The nanobody in this story covers a patch made mostly of loops on a DUF488 domain-containing protein. The patch includes a proline- and glycine-rich stretch leading into a strand, a loop bearing several charges, and the turn at the end of a helix. All structures and outcomes here are model predictions, and none was measured in an experiment.

Target: MPSNKHSIDIAHVKDGHPPSGHAVLVDRLWPRGQRKDGAPWDEWLKAVAPTTELRKWYGHDLDKHDEFVRRYSMELEDGEPAEAFEHLRKLHQSGNLTLLTATKDLETSQAKVLAEMLS

Starting nanobody: QVQLVESGGGLVQAGGSLRLSCAASGFTSPIKKMAWYRQAPGKEREWVAAINVKSGSAKYADSVKGRFTISRDNAKNTVYLQMNSLKPEDTAVYYCYVYSGPDYWGQGTQVTVSA

Here is the predicted structure of the unmutated complex.
């Protein structure tokens, strides 16, 4: 029996709204060119995103992906990022959740890491 | 049992207006978001408009902004989509969507806009 009945999905902000769920933007930066009144997310959870320093170090370099996952997971263990991650966990416990990012490669994004940690 | 009852679709000439309604009932958890999506033949379903129940904030896809208005009647748990200045490219099946933790989809109502 699964421990959580609700789905969690990831999607790119320009793919439009996901077909279901509460939509949370998990980028630190507001997507370029996105107007607030047309934004596809229900909330922007900036505090859960990787620090600027970690994001710049990673640069979506595939050779760094395993180390990115380890460092990002450590950032989520205390302080404001941990509180933000716990917020996502509670959202997912209460309903279907979709994480949105402007990152082009979803499989190497922070959204994927978060979705796997919440599964 | 949860029910979503959609109405208001039909055939209209370009430039015309239609008002879609979706009445929601039977929910045991509070409704948090109501929205409209649409799907044209051979295309993926796309978001049209959404309204947050708590804040009342409304958001629109770029393709409909300025022409469509989403609104909600709290007393009746009903969401509306006022569609003005309709174009043939607005032709689609329109689906009511309700989020209360789980999500729920209506059966859809056809809107056809003739040139």

Residues are numbered sequentially along each chain, with no antibody numbering scheme. Every swap is in the nanobody, and each variant is built from and compared with the incumbent, the best design so far.

## Leucine at 32

Q: What does K32L do in CDR1?

A: It is predicted to weaken binding sharply. Lys32 only grazes the target's Ser94, yet with leucine the model cannot place the nanobody reliably. A long, polar side chain may matter more here than that faint contact suggests.

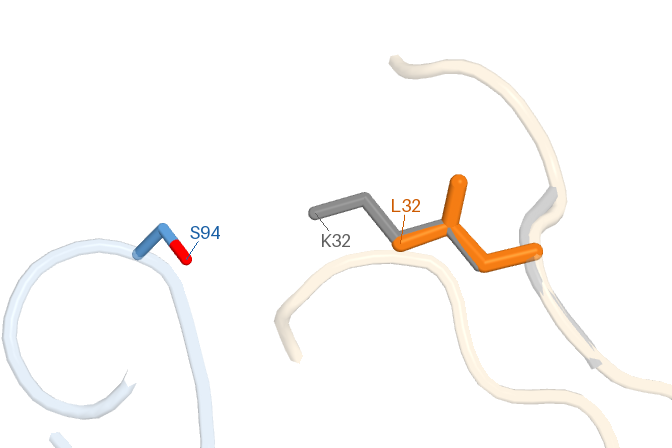
K32L near target Ser94, overlaid on the earlier pose, with the old side chain gray, the new one orange and target residues blue. The close-ups each come from a single predicted structure, whose polar contacts are dashed; the text counts only contacts that most of the models share.

## Arginine at 33

Q: Next door, how does K33R fare?

A: It ranks far lower. Lys33 hydrogen-bonds to the backbone of target Gly21 and lies against target Asp42, forming a salt bridge. Arginine keeps the charge but yields no dependable pose, perhaps because its broad tip fits poorly between those partners.

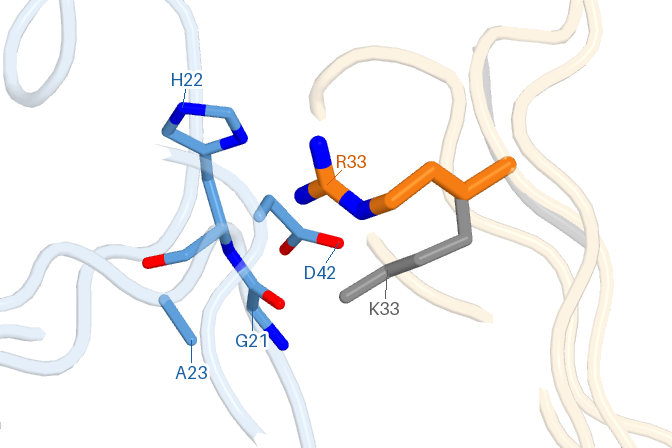
K33R on the earlier pose, with target Gly21, His22, Ala23 and Asp42.

## Arginine at 32

Q: And the same exchange one residue earlier, K32R?

A: Predicted binding is much stronger, and this variant becomes the incumbent. Arg32 hydrogen-bonds to both the backbone and side chain of target Ser94, which lysine merely brushed. Its reach and multiple donors probably suit the exposed oxygens at this helix end.

Elsewhere, the nanobody's Tyr37 and Tyr97 settle against target Pro19. Tyr97 also gains a hydrogen bond to that proline's backbone and stops leaning on target Ser20.

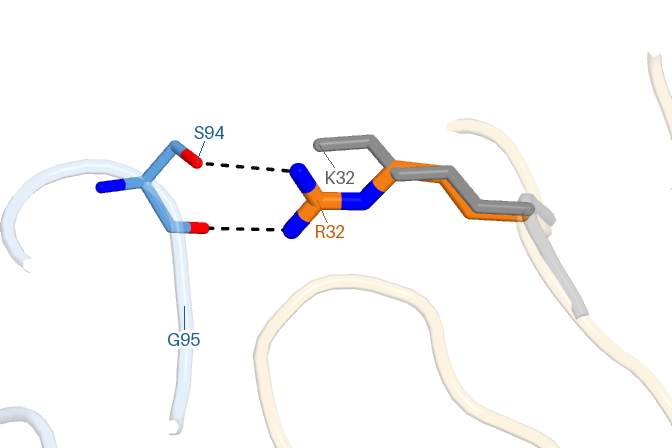
K32R beside target Ser94 and Gly95.

## Tryptophan at 97

Q: What comes of Y97W in CDR3?

A: The variant ranks far below the incumbent. Tyr97 rests on target Pro19 and hydrogen-bonds to the backbone there and at Gly21. Tryptophan is bulkier and lacks the hydroxyl, either of which could explain why the pose becomes uncertain.

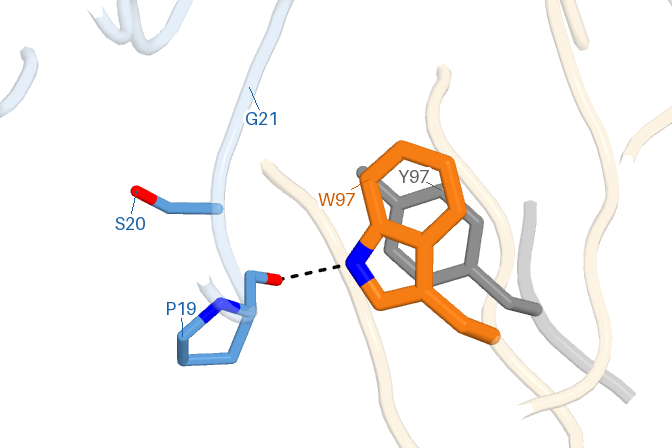
Y97W beside target Pro19, Ser20 and Gly21.

## Phenylalanine at 101, valine at 102

Q: How do G101F and P102V work together in CDR3?

A: They are predicted to weaken binding greatly. Gly101 makes a backbone-to-backbone hydrogen bond with target Asn96, while Pro102 skims target His6 and Asn96. No convincing complex emerges. The new ring may crowd that close approach, but the swaps' effects cannot be separated.

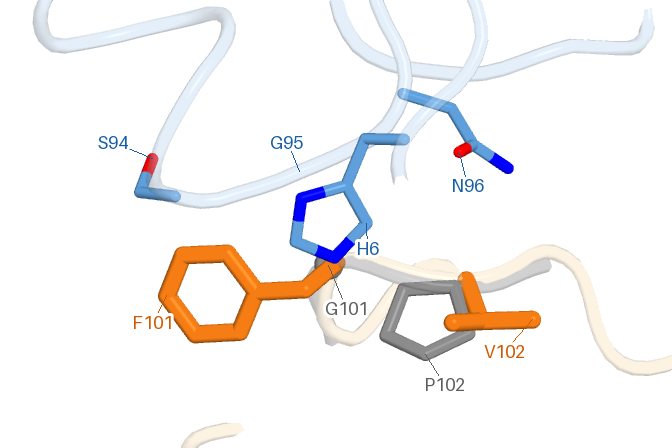
G101F and P102V on the earlier pose, with target His6, Ser94, Gly95 and Asn96.

## Arginine at 99, methionine at 101

Q: What about Y99R with G101M?

A: Predicted binding is far weaker. Tyr99, also in CDR3, lies against target Gly21, His22 and Asn96 and hydrogen-bonds to the Asn96 backbone. With both that ring and Gly101 replaced, the model finds no firm placement. Either change could be responsible.

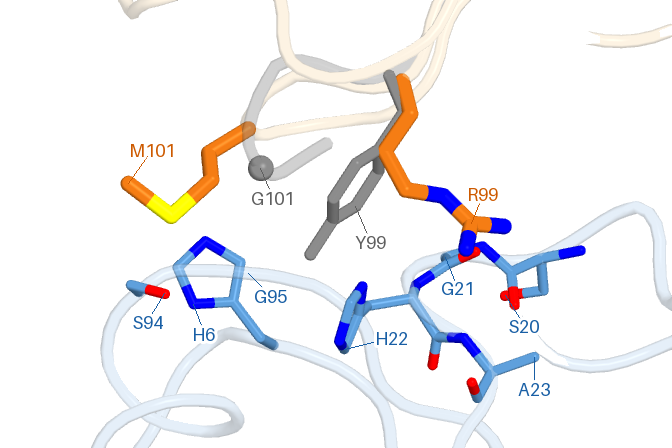
Y99R and G101M on the earlier pose, with target residues including Gly21, His22 and Gly95.

## Phenylalanine at 32, leucine at 103

Q: Where does R32F plus D103L rank?

A: Much lower, with no trustworthy pose. Arg32 bonds to target Ser94, and CDR3's Asp103 hydrogen-bonds to target Ser20, Asn96 and the Gly21 backbone. Neither hydrophobic side chain can make such bonds, though the pair does not reveal which loss matters more.

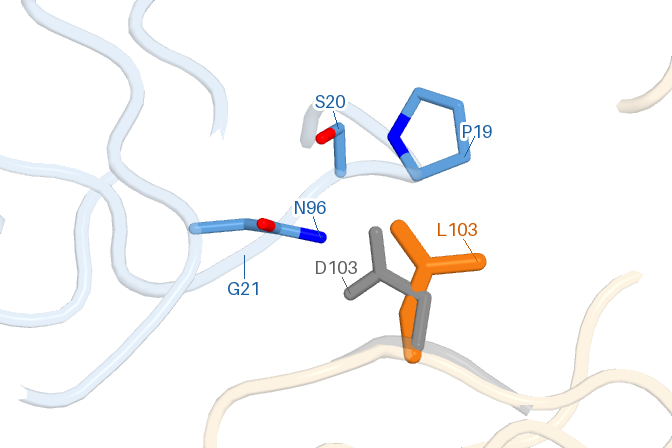
D103L on the earlier pose, with target Pro19, Ser20, Gly21 and Asn96.

## Isoleucine at 97

Q: What happens with Y97I?

A: This swap is predicted to weaken binding substantially, leaving the pose unresolved. Isoleucine could offer a greasy surface to target Pro19, but it lacks tyrosine's reach and the hydroxyl that suits the target's backbone.

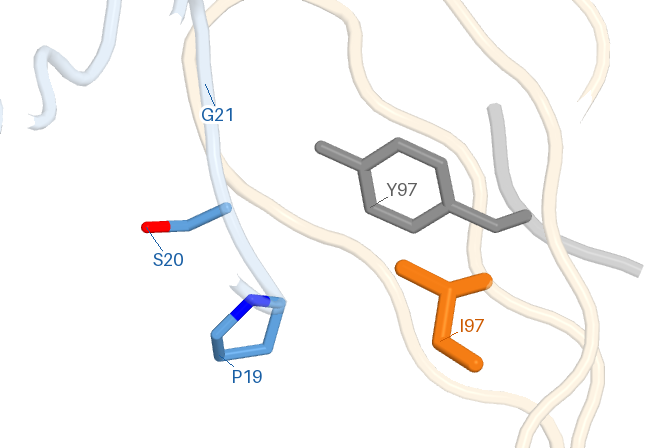
Y97I beside target Pro19, Ser20 and Gly21.

## Valine at 32, threonine at 101

Q: How does R32V fare alongside G101T?

A: The pair ranks far lower. Valine cannot reproduce arginine's bonds to target Ser94, and threonine adds a branch where Gly101 meets target Asn96. Either might account for the lack of a credible pose.

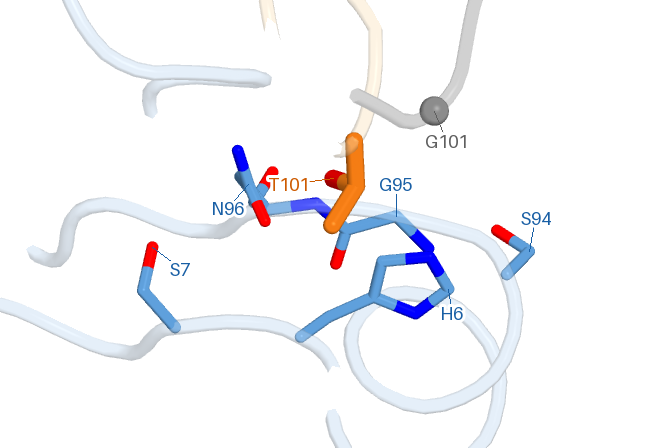
G101T on the earlier pose, with target residues including His6, Gly95 and Asn96.

## Isoleucine at 33, methionine at 97

Q: What is the effect of K33I with Y97M?

A: Predicted binding is much weaker, and the placement unreliable. The swaps remove the charge that pairs with target Asp42 and both side-chain donors to the target's Gly21 backbone. Those losses are plausible causes, but their shares are unknown.

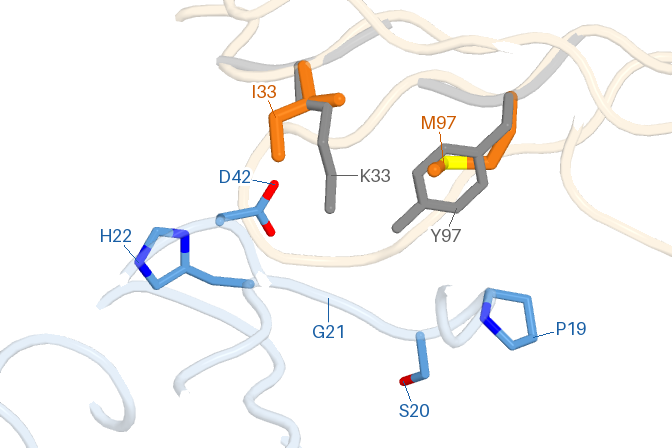
K33I and Y97M on the earlier pose, with target residues including Pro19, Gly21 and Asp42.

## Valine at 99

Q: What does Y99V do?

A: It ranks far lower and gives no clear binding arrangement. Valine is probably too short to span target Gly21, His22 and Asn96 as tyrosine does, and its side chain cannot hydrogen-bond.

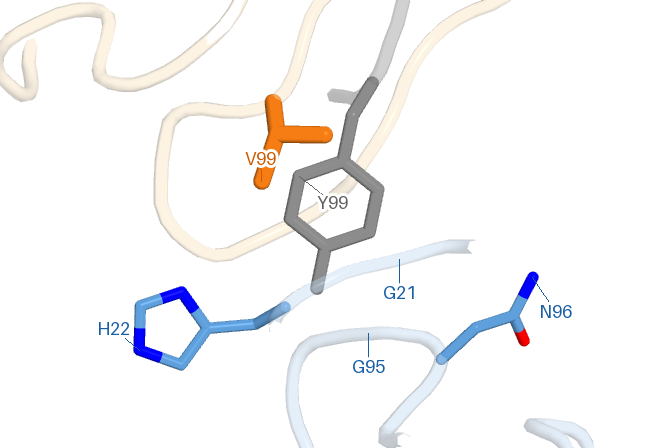
Y99V beside target Gly21, His22, Gly95 and Asn96.

## Phenylalanine at 29

Q: How about S29F in CDR1?

A: It is predicted to weaken binding severely. Ser29 has no persistent contact with the target, so the contacts do not explain why the pose falls into doubt. A large ring might reshape the loop carrying Arg32 and Lys33.

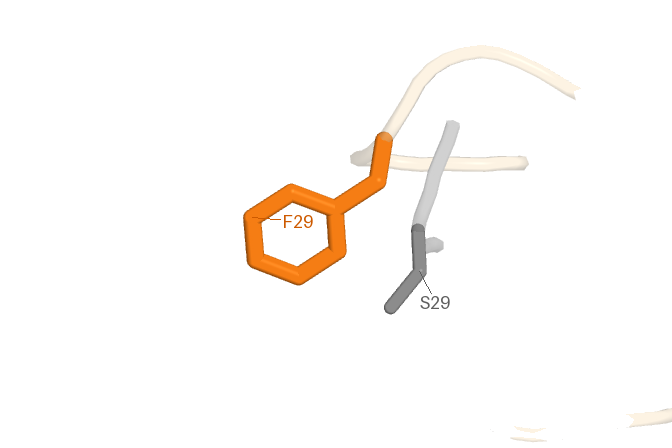
S29F, with no target residue close enough to draw.

## Threonine at 55

Q: What follows from S55T in CDR2?

A: Predicted binding is essentially unchanged, so the incumbent stays. Neither residue touches the target consistently, and threonine keeps the hydroxyl while adding only a methyl group.

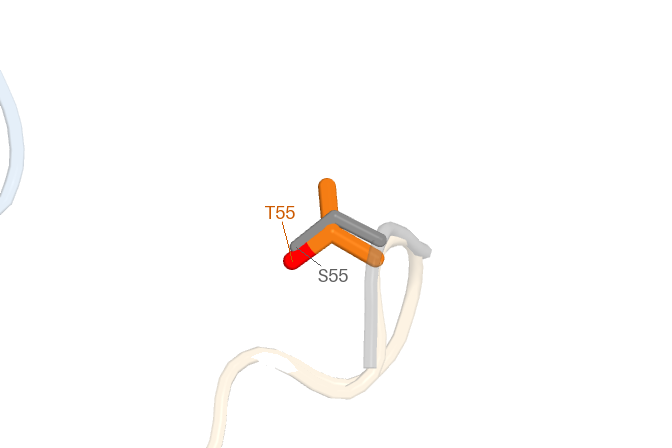
S55T, with no target residue near enough to show.

## Leucine at 101

Q: How does G101L fare alone?

A: It ranks far lower, without a settled pose. Leucine retains the backbone atoms that bond to target Asn96, so the likely trouble is added bulk or the loss of a conformation that glycine adopts easily.

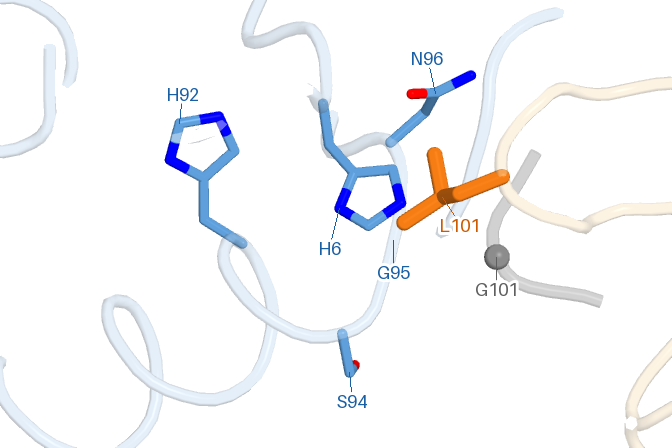
G101L on the earlier pose, with target residues including His6, Gly95 and Asn96.

## Alanine at 97

Q: And Y97A?

A: Predicted binding is far weaker, with the complex poorly defined. Alanine removes both the ring that meets target Pro19 and the hydroxyl. Since larger and smaller replacements alike fare badly, the site seems to need tyrosine's particular shape and chemistry.

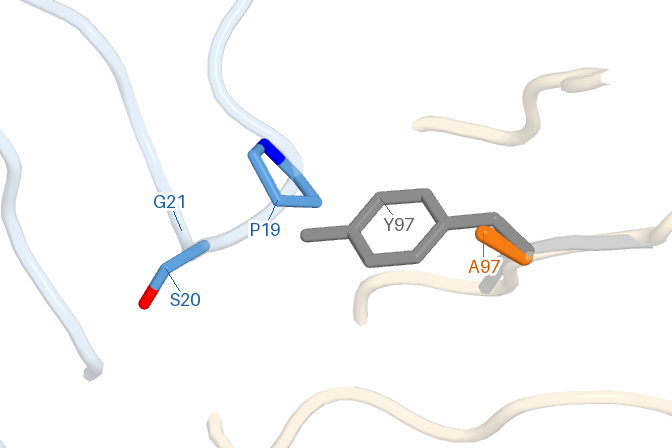
Y97A on the earlier pose, with target Pro19, Ser20 and Gly21.

## Serine at 101

Q: What about a small side chain, G101S?

A: This too ranks much lower, and the model cannot commit to a pose. That even serine is costly suggests the backbone pairing with target Asn96 depends on glycine's flexibility or its lack of a side chain.

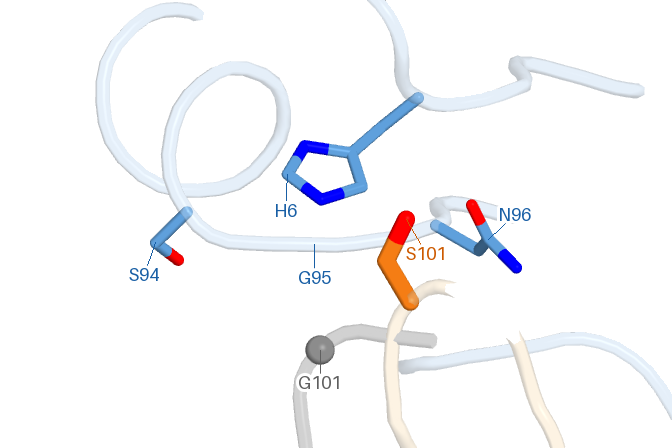
G101S on the earlier pose, with target His6, Ser94, Gly95 and Asn96.

## Lysine at 52, aspartate at 102

Q: What do N52K and P102D do together?

A: The variant ranks about level with the incumbent and is not kept. In CDR2, Asn52 has no lasting target contact, whereas Lys52 lies against target Asp42 and hydrogen-bonds to its backbone. Asp102, like proline, only skims target His6 and Asn96. Meanwhile, the nanobody's Tyr97 loses its hold on target Pro19, so gains and losses may cancel.

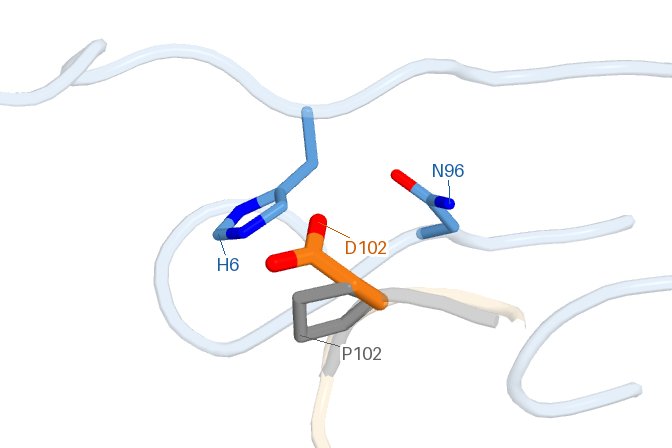
P102D beside target His6 and Asn96.

## Methionine at 99

Q: How does Y99M compare?

A: It is predicted to weaken binding greatly, with no reliable pose. Methionine is longer than valine, but likewise lacks a flat ring to lay over target Gly21 and His22 and a hydroxyl for the Asn96 backbone. Hydrophobicity alone appears insufficient.

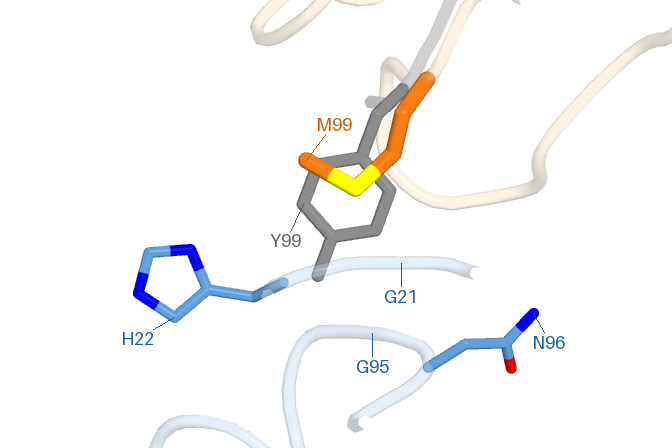
Y99M beside target Gly21, His22, Gly95 and Asn96.

## Threonine at 55, aspartate at 102

Q: What happens when S55T joins P102D?

A: Predicted binding is stronger, and both swaps are kept. The contacts offer no explanation: Thr55 has no steady target partner, Asp102 still just brushes target His6 and Asn96, and the nanobody's Tyr97 again lets go of target Pro19. S55T alone was neutral, which points toward P102D or the combination, but P102D is never tested by itself.

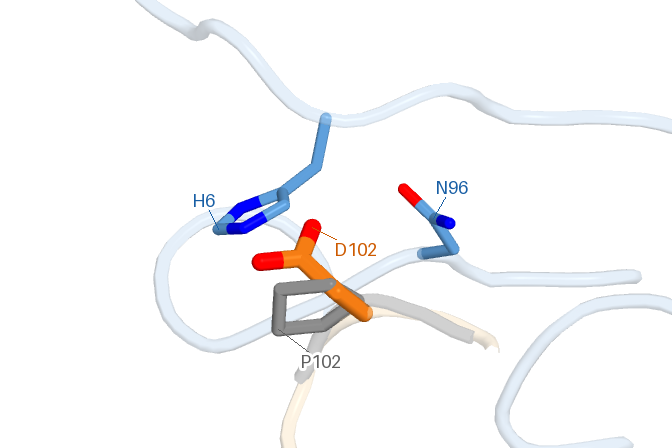
P102D next to target His6 and Asn96.

## What this target wants

The best design carries K32R, S55T and P102D. It ranks far above the start, and its interface is predicted with confidence.

Final nanobody: QVQLVESGGGLVQAGGSLRLSCAASGFTSPIRKMAWYRQAPGKEREWVAAINVKTGSAKYADSVKGRFTISRDNAKNTVYLQMNSLKPEDTAVYYCYVYSGDDYWGQGTQVTVSA

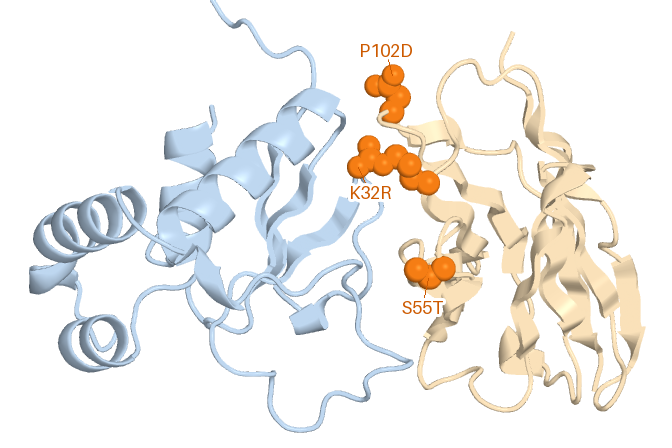
The final complex, with the target pale blue, the nanobody pale orange and the changed side chains as orange spheres.

The predictions favor side chains that can hydrogen-bond to the target's exposed backbone. In CDR1, that means arginine at 32 for target Ser94, and lysine at 33 for target Gly21 and Asp42. In CDR3, they favor tyrosine at 97 for target Gly21, tyrosine at 99 across target Gly21, His22 and Asn96, and glycine at 101 for backbone pairing with Asn96. Asp103 adds a polar network to target Ser20, Gly21 and Asn96, though it was only changed as part of a pair.

Other modelled contacts were never varied. The nanobody's Tyr37 and Trp105 rest on target Pro19, and its Trp47 on target His17 and Gly38. Its Lys59, Tyr60, Asp62 and Lys65 engage the charged loop around target Arg35 and Asp37.

The predictions argue against hydrophobic replacements for the polar contact residues, any side chain at 101, and a bulky ring at 29. Even look-alike swaps, such as arginine at 33 or tryptophan at 97, rank far lower. The room for change appears to lie at 52, 55 and 102, with threonine at 55 and aspartate at 102 the favored pair.